# Tuning a minibinder against a flavin-dependent oxidoreductase

The target is an LLM class flavin-dependent oxidoreductase from an Alphaproteobacteria bacterium, possibly just one domain of it. The site combines exposed β-strands with neighbouring helices and loops, and the starting 71-residue minibinder meets it with a helix, strands and loops of its own.

Target sequence: MNFGIRRVGTIADGWMTHSVSPGGFQRSWDFILKVGRESGRDMLAFDNVLYHHINVNADKQEALADSKKFLDLYYSADYTKARWEAWLTYGSPRECVEHIKRFKASGCRRITFRISTMGDPMAQLRRLVEDVLPYVD

Starting binder: ETPEEIVARLRSPFPVGVIDIDGDLVVYRSLDPDRPPVYFPNLPRELGRDLVLLRRDDDGRLHIVGPVDDD

Here is the predicted structure of the unmutated complex.
């Protein structure tokens, strides 16, 4: 594990990351927990945050294409499709709920959702609040 | 209707918050029902690829204090 993860576990109150799959999140979080506990810290109080992206649309292919276009405007790098798809929560409300639950199961305690659409972000917000977030607990 | 009004309709023991950064909406929420809500007063538009260190103030707000630097 890199030196930066060890420093987070010993001196911070929390950790934020982005652009990871649930498995990637879990691996980094497990190491942070290990280092913090070895340093005598109460890791229950320690926060983690996923800086995340979401696009809610019943047509999953449309959600992916829309979110990729949005992300291309914000990130200048040419990311591989596999990394982008593993990072994204996209698709129907049910598909979004299941993906967020995988992050919850990976130990994610707090999440931010960048609404990632070239369309109407208010419509996305309504879907997120009404059709997704009530069901992720 | 404002983004804040929409988010306020969510009935949850952990209320969500929303940030509007030049028309970009970011919703933040606890996924752990035992954690109080938190506000991110300095959430940037993008984080890059590195680990980001957080510190908590006395009000429970998490602050981004920068990437983890090597000594």
């Amino acid at each position: 594990m890199n030196f930066g993860i060890r420093r987070v576990g010993t001196i911070a109150d929390g950790w934020m990351t982005h652009s990871v799959s649930p498995g990637g999140f879990q691996r980094s979080w497990d190491f942070i927990l290990k280092v913090g506990r070895e340093s005598g810290r109460d890791m229950l109080a320690f926060d983690n945050v996923l800086y995340h992206h979401i696009n809610v649309n019943a047509d999953k292919q449309e959600a992916l294409a829309d979110s990729k276009k949005f992300l291309d405007l914000y990130y200048s790098a040419d990311y591989t499709k596999a990394r982008w798809e593993a990072w994204l929560t996209y698709g129907s409300p049910r598909e979004c709920v299941e993906h967020i639950k995988r992050f919850k199961a990976s130990g994610c305690r707090r999440i931010t959702f960048r609404i990632s659409t070239m369309g109407d972000p208010m419509a996305q917000l309504r879907r997120l609040v009404e059709d997704v977030l009530p069901y992720v607990d | 209707e404002t983004p804040e009004e929409i988010v306020a309709r969510l009935r949850s023991p952990f209320p969500v918050g929303v940030i509007d950064i030049d028309g970009d909406l970011v919703v933040y929420r606890s996924l752990d029902p035992d954690r109080p809500p938190v506000y991110f007063p300095n959430l940037p538009r993008e984080l890059g690829r590195d680990l980001v260190l957080l510190r908590r103030d006395d009000d429970g707000r998490l602050h981004i204090v920068g990437p983890v630097d090597d000594d």

All structures and binding effects here are computed, and none has been measured. Each round mutates the template, meaning the best binder so far, and is compared with it.

## The binder's strands, helix and connecting loops

Round 1 is L54V, and predicted affinity falls sharply. The binder's L54 pairs its backbone with target D13 and G14 while packing against G14, W15, M16 and V49. The variant has no reliable pose, but valine is plausibly too short to fill that space.

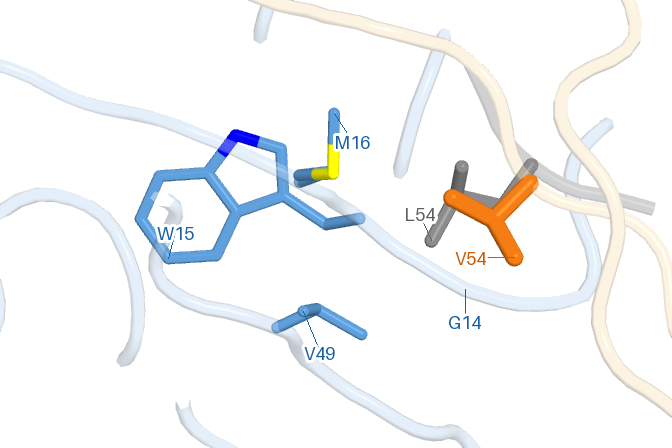
L54V beside target G14, W15, M16 and V49, with the old side chain gray, the new one orange and target residues blue. These views use one predicted model apiece and draw its polar contacts as dashes; the discussion ignores those that don't recur across predictions.

Round 2, I6V/V26L/R35K, gives a large predicted loss. In the template, I6 rests on target M122, L125, R126 and V129, V26 leans on R114, and R35 bonds to D47 and the L44 backbone. All three swaps are conservative, yet no dependable complex emerges, and the cause cannot be singled out.

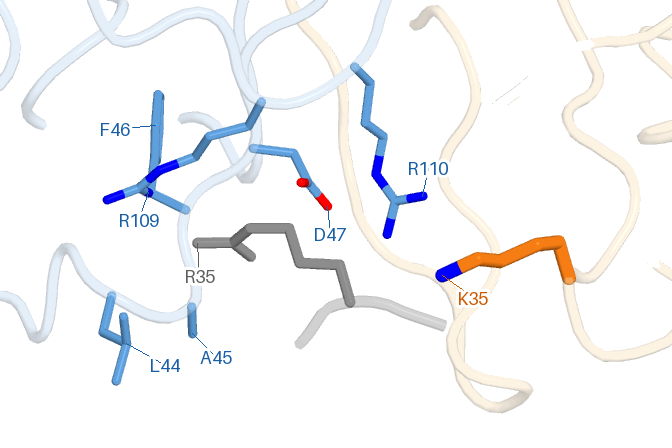
R35K laid onto the template's pose, near target L44, D47, R109 and R110.

With L54H in round 3, predicted affinity drops steeply and the pose is again unresolved. Histidine puts a polar ring against target W15, M16 and V49. Taken with valine, this suggests that the spot needs both leucine's reach and its hydrophobicity in this arrangement.

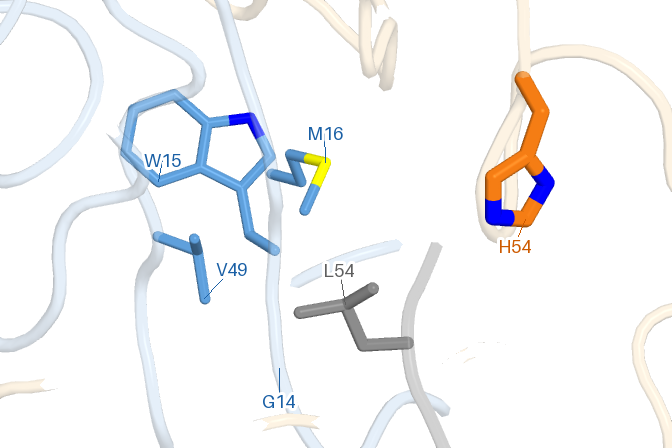
L54H laid onto the template's pose, among target G14, W15, M16 and V49.

Round 4 combines S30P/F40M/I64L for a predicted loss. Proline gives up the serine's hydrogen bond to the backbone of target R109. M40 only grazes target M16, where phenylalanine covered M16, V49 and T112, while L64 keeps its contact with M16. The first two changes are the likelier causes, though neither is isolated.

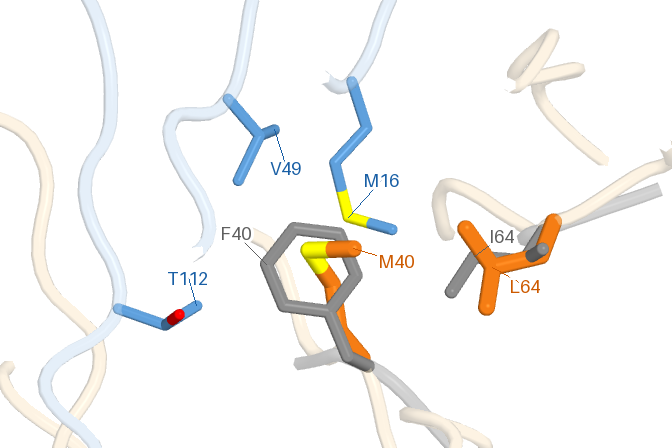
F40M and I64L with target M16, V49 and T112.

E46P, in round 5, brings a large predicted loss. The glutamate only brushes target Y51 and Y75, so its contacts explain little. Proline may force the binder's loop out of shape, but there is no trustworthy pose to check.

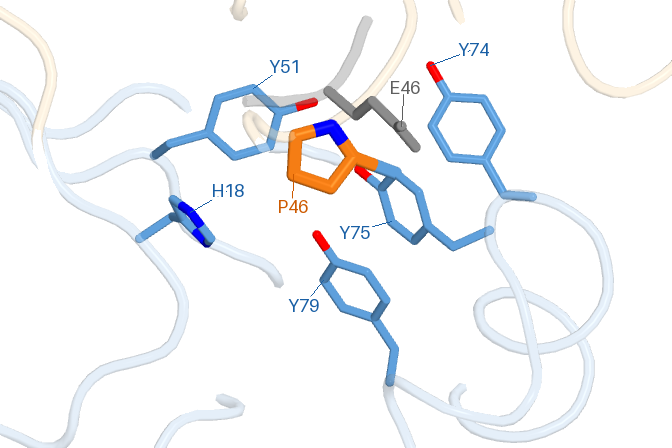
E46P near target H18, Y51, Y74, Y75 and Y79.

Round 6 is E1R/S30I/R56M, and predicted affinity falls a long way. These mutations remove the groups that form salt bridges from binder E1 to target R126 and from binder R56 to target D47, along with the S30 hydroxyl. R1 would also face a like charge. With no convincing pose, any of these could contribute.

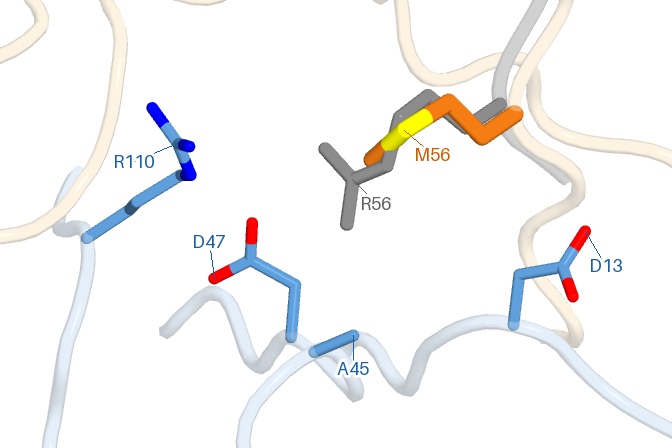
R56M with target D13, A45, D47 and R110.

Predicted affinity also falls heavily with L25R in round 7. The leucine pairs its backbone with target I115 and nestles among I115, P121 and L125. Burying a charge there is probably costly, and the variant finds no stable placement.

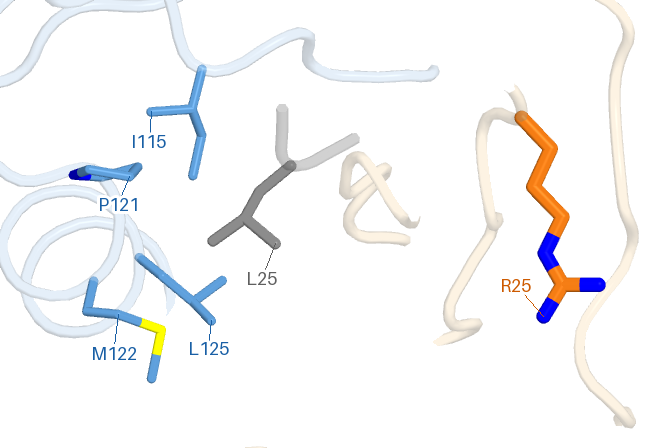
L25R laid onto the template's pose, facing target I115, P121, M122 and L125.

## Around the target's tyrosines and strand edges

Round 8, E46S, yields a predicted gain. Serine settles against target Y75, which glutamate hardly reached, and the backbone of binder P44 picks up a hydrogen bond to target R114. A small, uncharged residue may let the loop sit closer without proline's constraint. E46S joins the template.

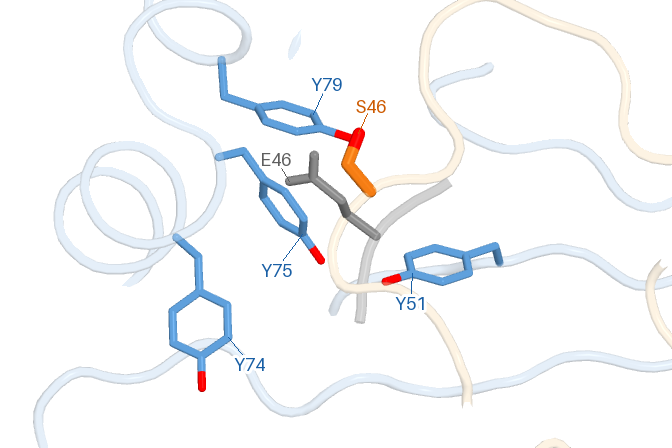
E46S beside target Y51, Y74, Y75 and Y79.

P3M/D24F/V52M in round 9 leaves predicted affinity essentially level. M3 adds target L125 to its M122 contact. F24 packs against target F70 and Y74 but gives up aspartate's hydrogen bond to Y74 and salt bridge to R114. M52 keeps its backbone pairing with target M16 but loses the packing. These trades may cancel, and the template stays.

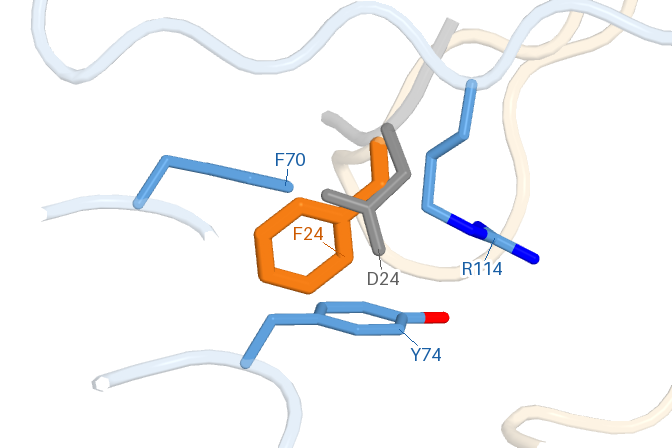
D24F with target F70, Y74 and R114.

For H63W, round 10, the result is a large predicted loss. The histidine has no lasting contact with the target, and the variant has no credible pose, so contacts offer no explanation. Tryptophan may simply be too bulky here.

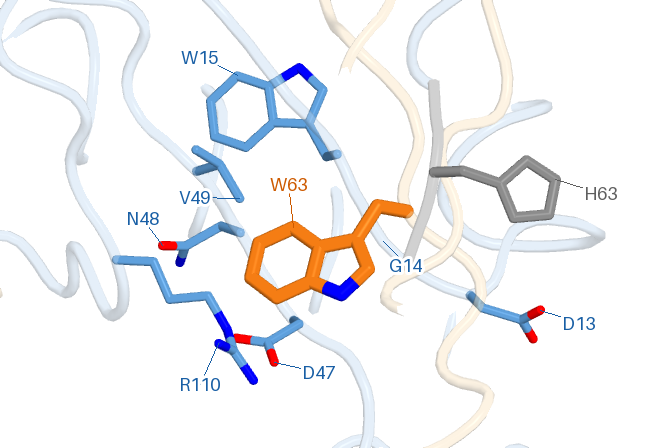
H63W laid onto the template's pose, near target G14, W15, D47 and V49.

Predicted affinity rises in round 11 with R29F. The backbone pairing with target I111 and the contact with L133 both survive. The salt bridge to target D137 goes, but the ring gains F113 and V136, and binder L10, S12 and F14 add packing nearby. This largely hydrophobic patch apparently values a ring above a charge pair. R29F is carried forward.

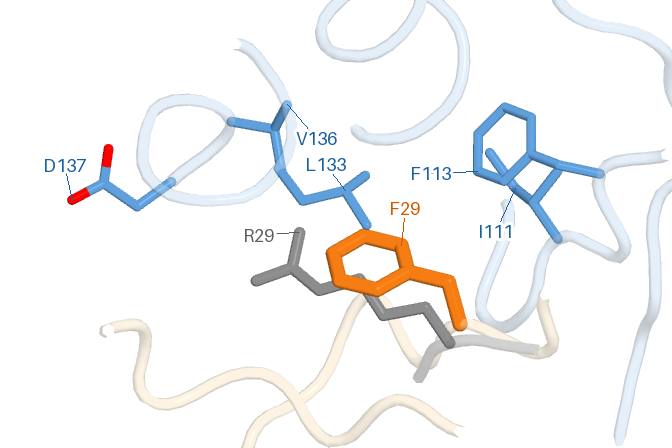
R29F among target I111, F113, L133, V136 and D137.

Round 12, T2S, makes no real difference to predicted affinity. Either residue only skims target M122, so the missing methyl group probably has little to do. Binder L51 loses its contact with target V8 at no evident cost, and T2 is retained.

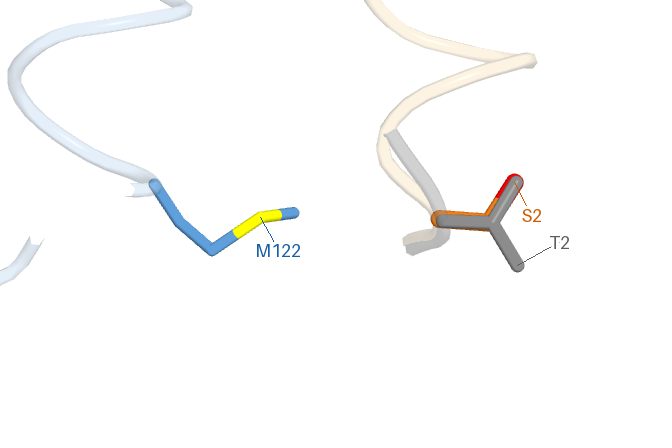
T2S next to target M122.

## The binder's C-terminal strand and the rest of the interface

Round 13 introduces L47A/H63F/G66L, for a predicted gain. Alanine surrenders leucine's packing on target M16, H18 and Y51. Positions 63 and 66 previously made no steady contact. Now F63 lies against target G14, W15, D47 and V49, while L66 packs against G4, I5 and V8 and makes backbone hydrogen bonds to W15, M16 and T17.

The interface has rearranged: binder residues 62–66 take over the strand edge formerly held by 52–56, with F63 roughly in the old role of L54. The new hydrophobic side chains plausibly favor this pairing, but no single mutation can take the credit. All three enter the template.

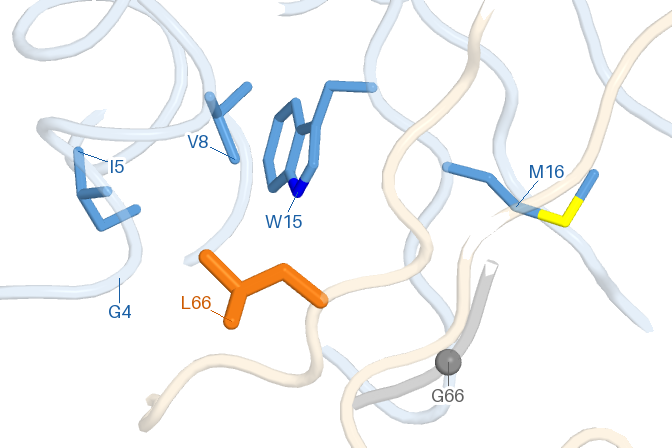
G66L with target G4, I5, V8, W15 and M16, the old binder laid onto the new pose.

F14N in round 14 leaves predicted affinity about where it was. The ring rested against target D137, whereas asparagine makes no persistent contact. That contact seems to be worth little, and the template keeps F14.

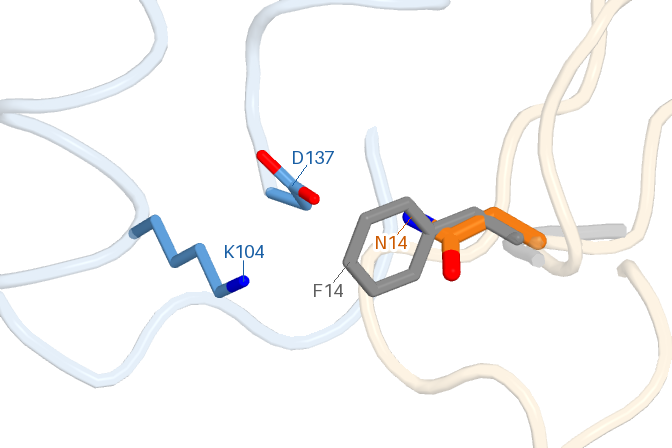
F14N near target K104 and D137.

Round 15 tries R35K alone, with no appreciable predicted change. Lysine loses the hydrogen bond to the backbone of target L44 and the packing on R110, and still sits near the positive R109. This hints that I6V or V26L mattered more in round 2, although the interface has since shifted. R35 stays.

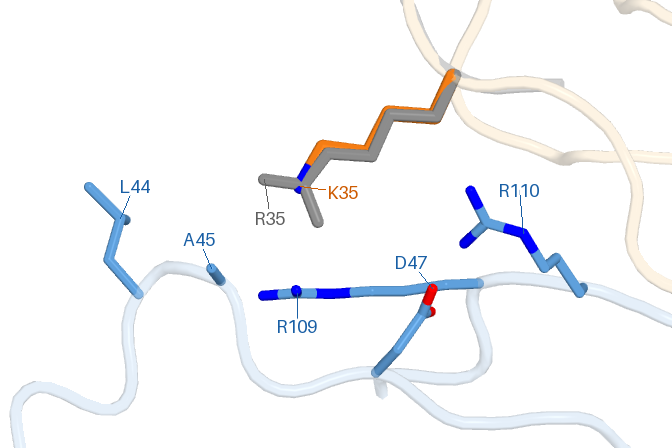
R35K with target L44, D47, R109 and R110.

In round 16, I6D/F29G/S30D causes a large predicted loss, with no reliable pose. D6 puts a charge against target M122, L125 and V129, and G29 strips the ring from F113, L133 and V136. Either could be damaging. S30 hardly touches the target by now, and the effect of its replacement cannot be separated out.

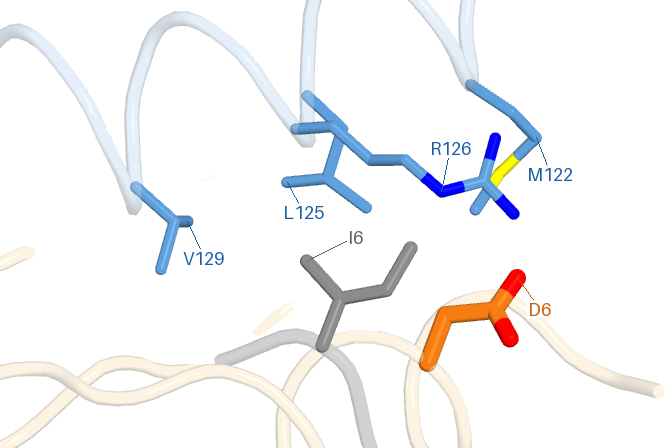
I6D facing target M122, L125, R126 and V129.

## What the target wants from a binder

The best design is the round 13 template, carrying R29F/E46S/L47A/H63F/G66L. It shows a large predicted gain over the start, and its interface is modelled with confidence.

Final binder: ETPEEIVARLRSPFPVGVIDIDGDLVVYFSLDPDRPPVYFPNLPRSAGRDLVLLRRDDDGRLFIVLPVDDD

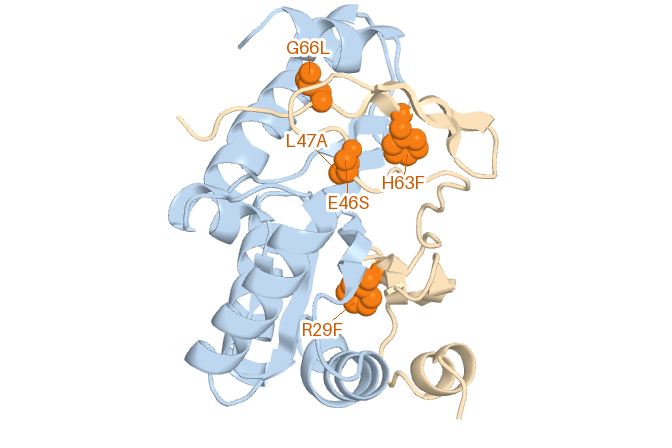
The final complex, with the target pale blue, the binder pale orange and side chains that differ from the start as orange spheres.

The predictions favor backbone pairing along two target edges, each backed by hydrophobic side chains. Along target R109–I115, binder positions 25, 27, 29 and 31 do the pairing. Leucine suits position 25, facing target I115, P121 and L125, and phenylalanine suits 29, facing F113, L133 and V136. Binder I6 and L10 extend this nonpolar cover over the adjacent target helix.

Along target D13–T17, the favored arrangement uses binder residues 62–66, with F63 against target W15 and V49, and I64 and L66 against the helix bearing V8. F63 and L66 are supported only as a set with A47. In the binder's loop, serine is preferred at 46, while positions 2, 14 and 35 tolerate the swaps tried.

The predictions argue against charge in the hydrophobic patches, proline at 46, tryptophan at 63 in the earlier arrangement, and a shorter or polar residue at 54 while that strand holds the edge.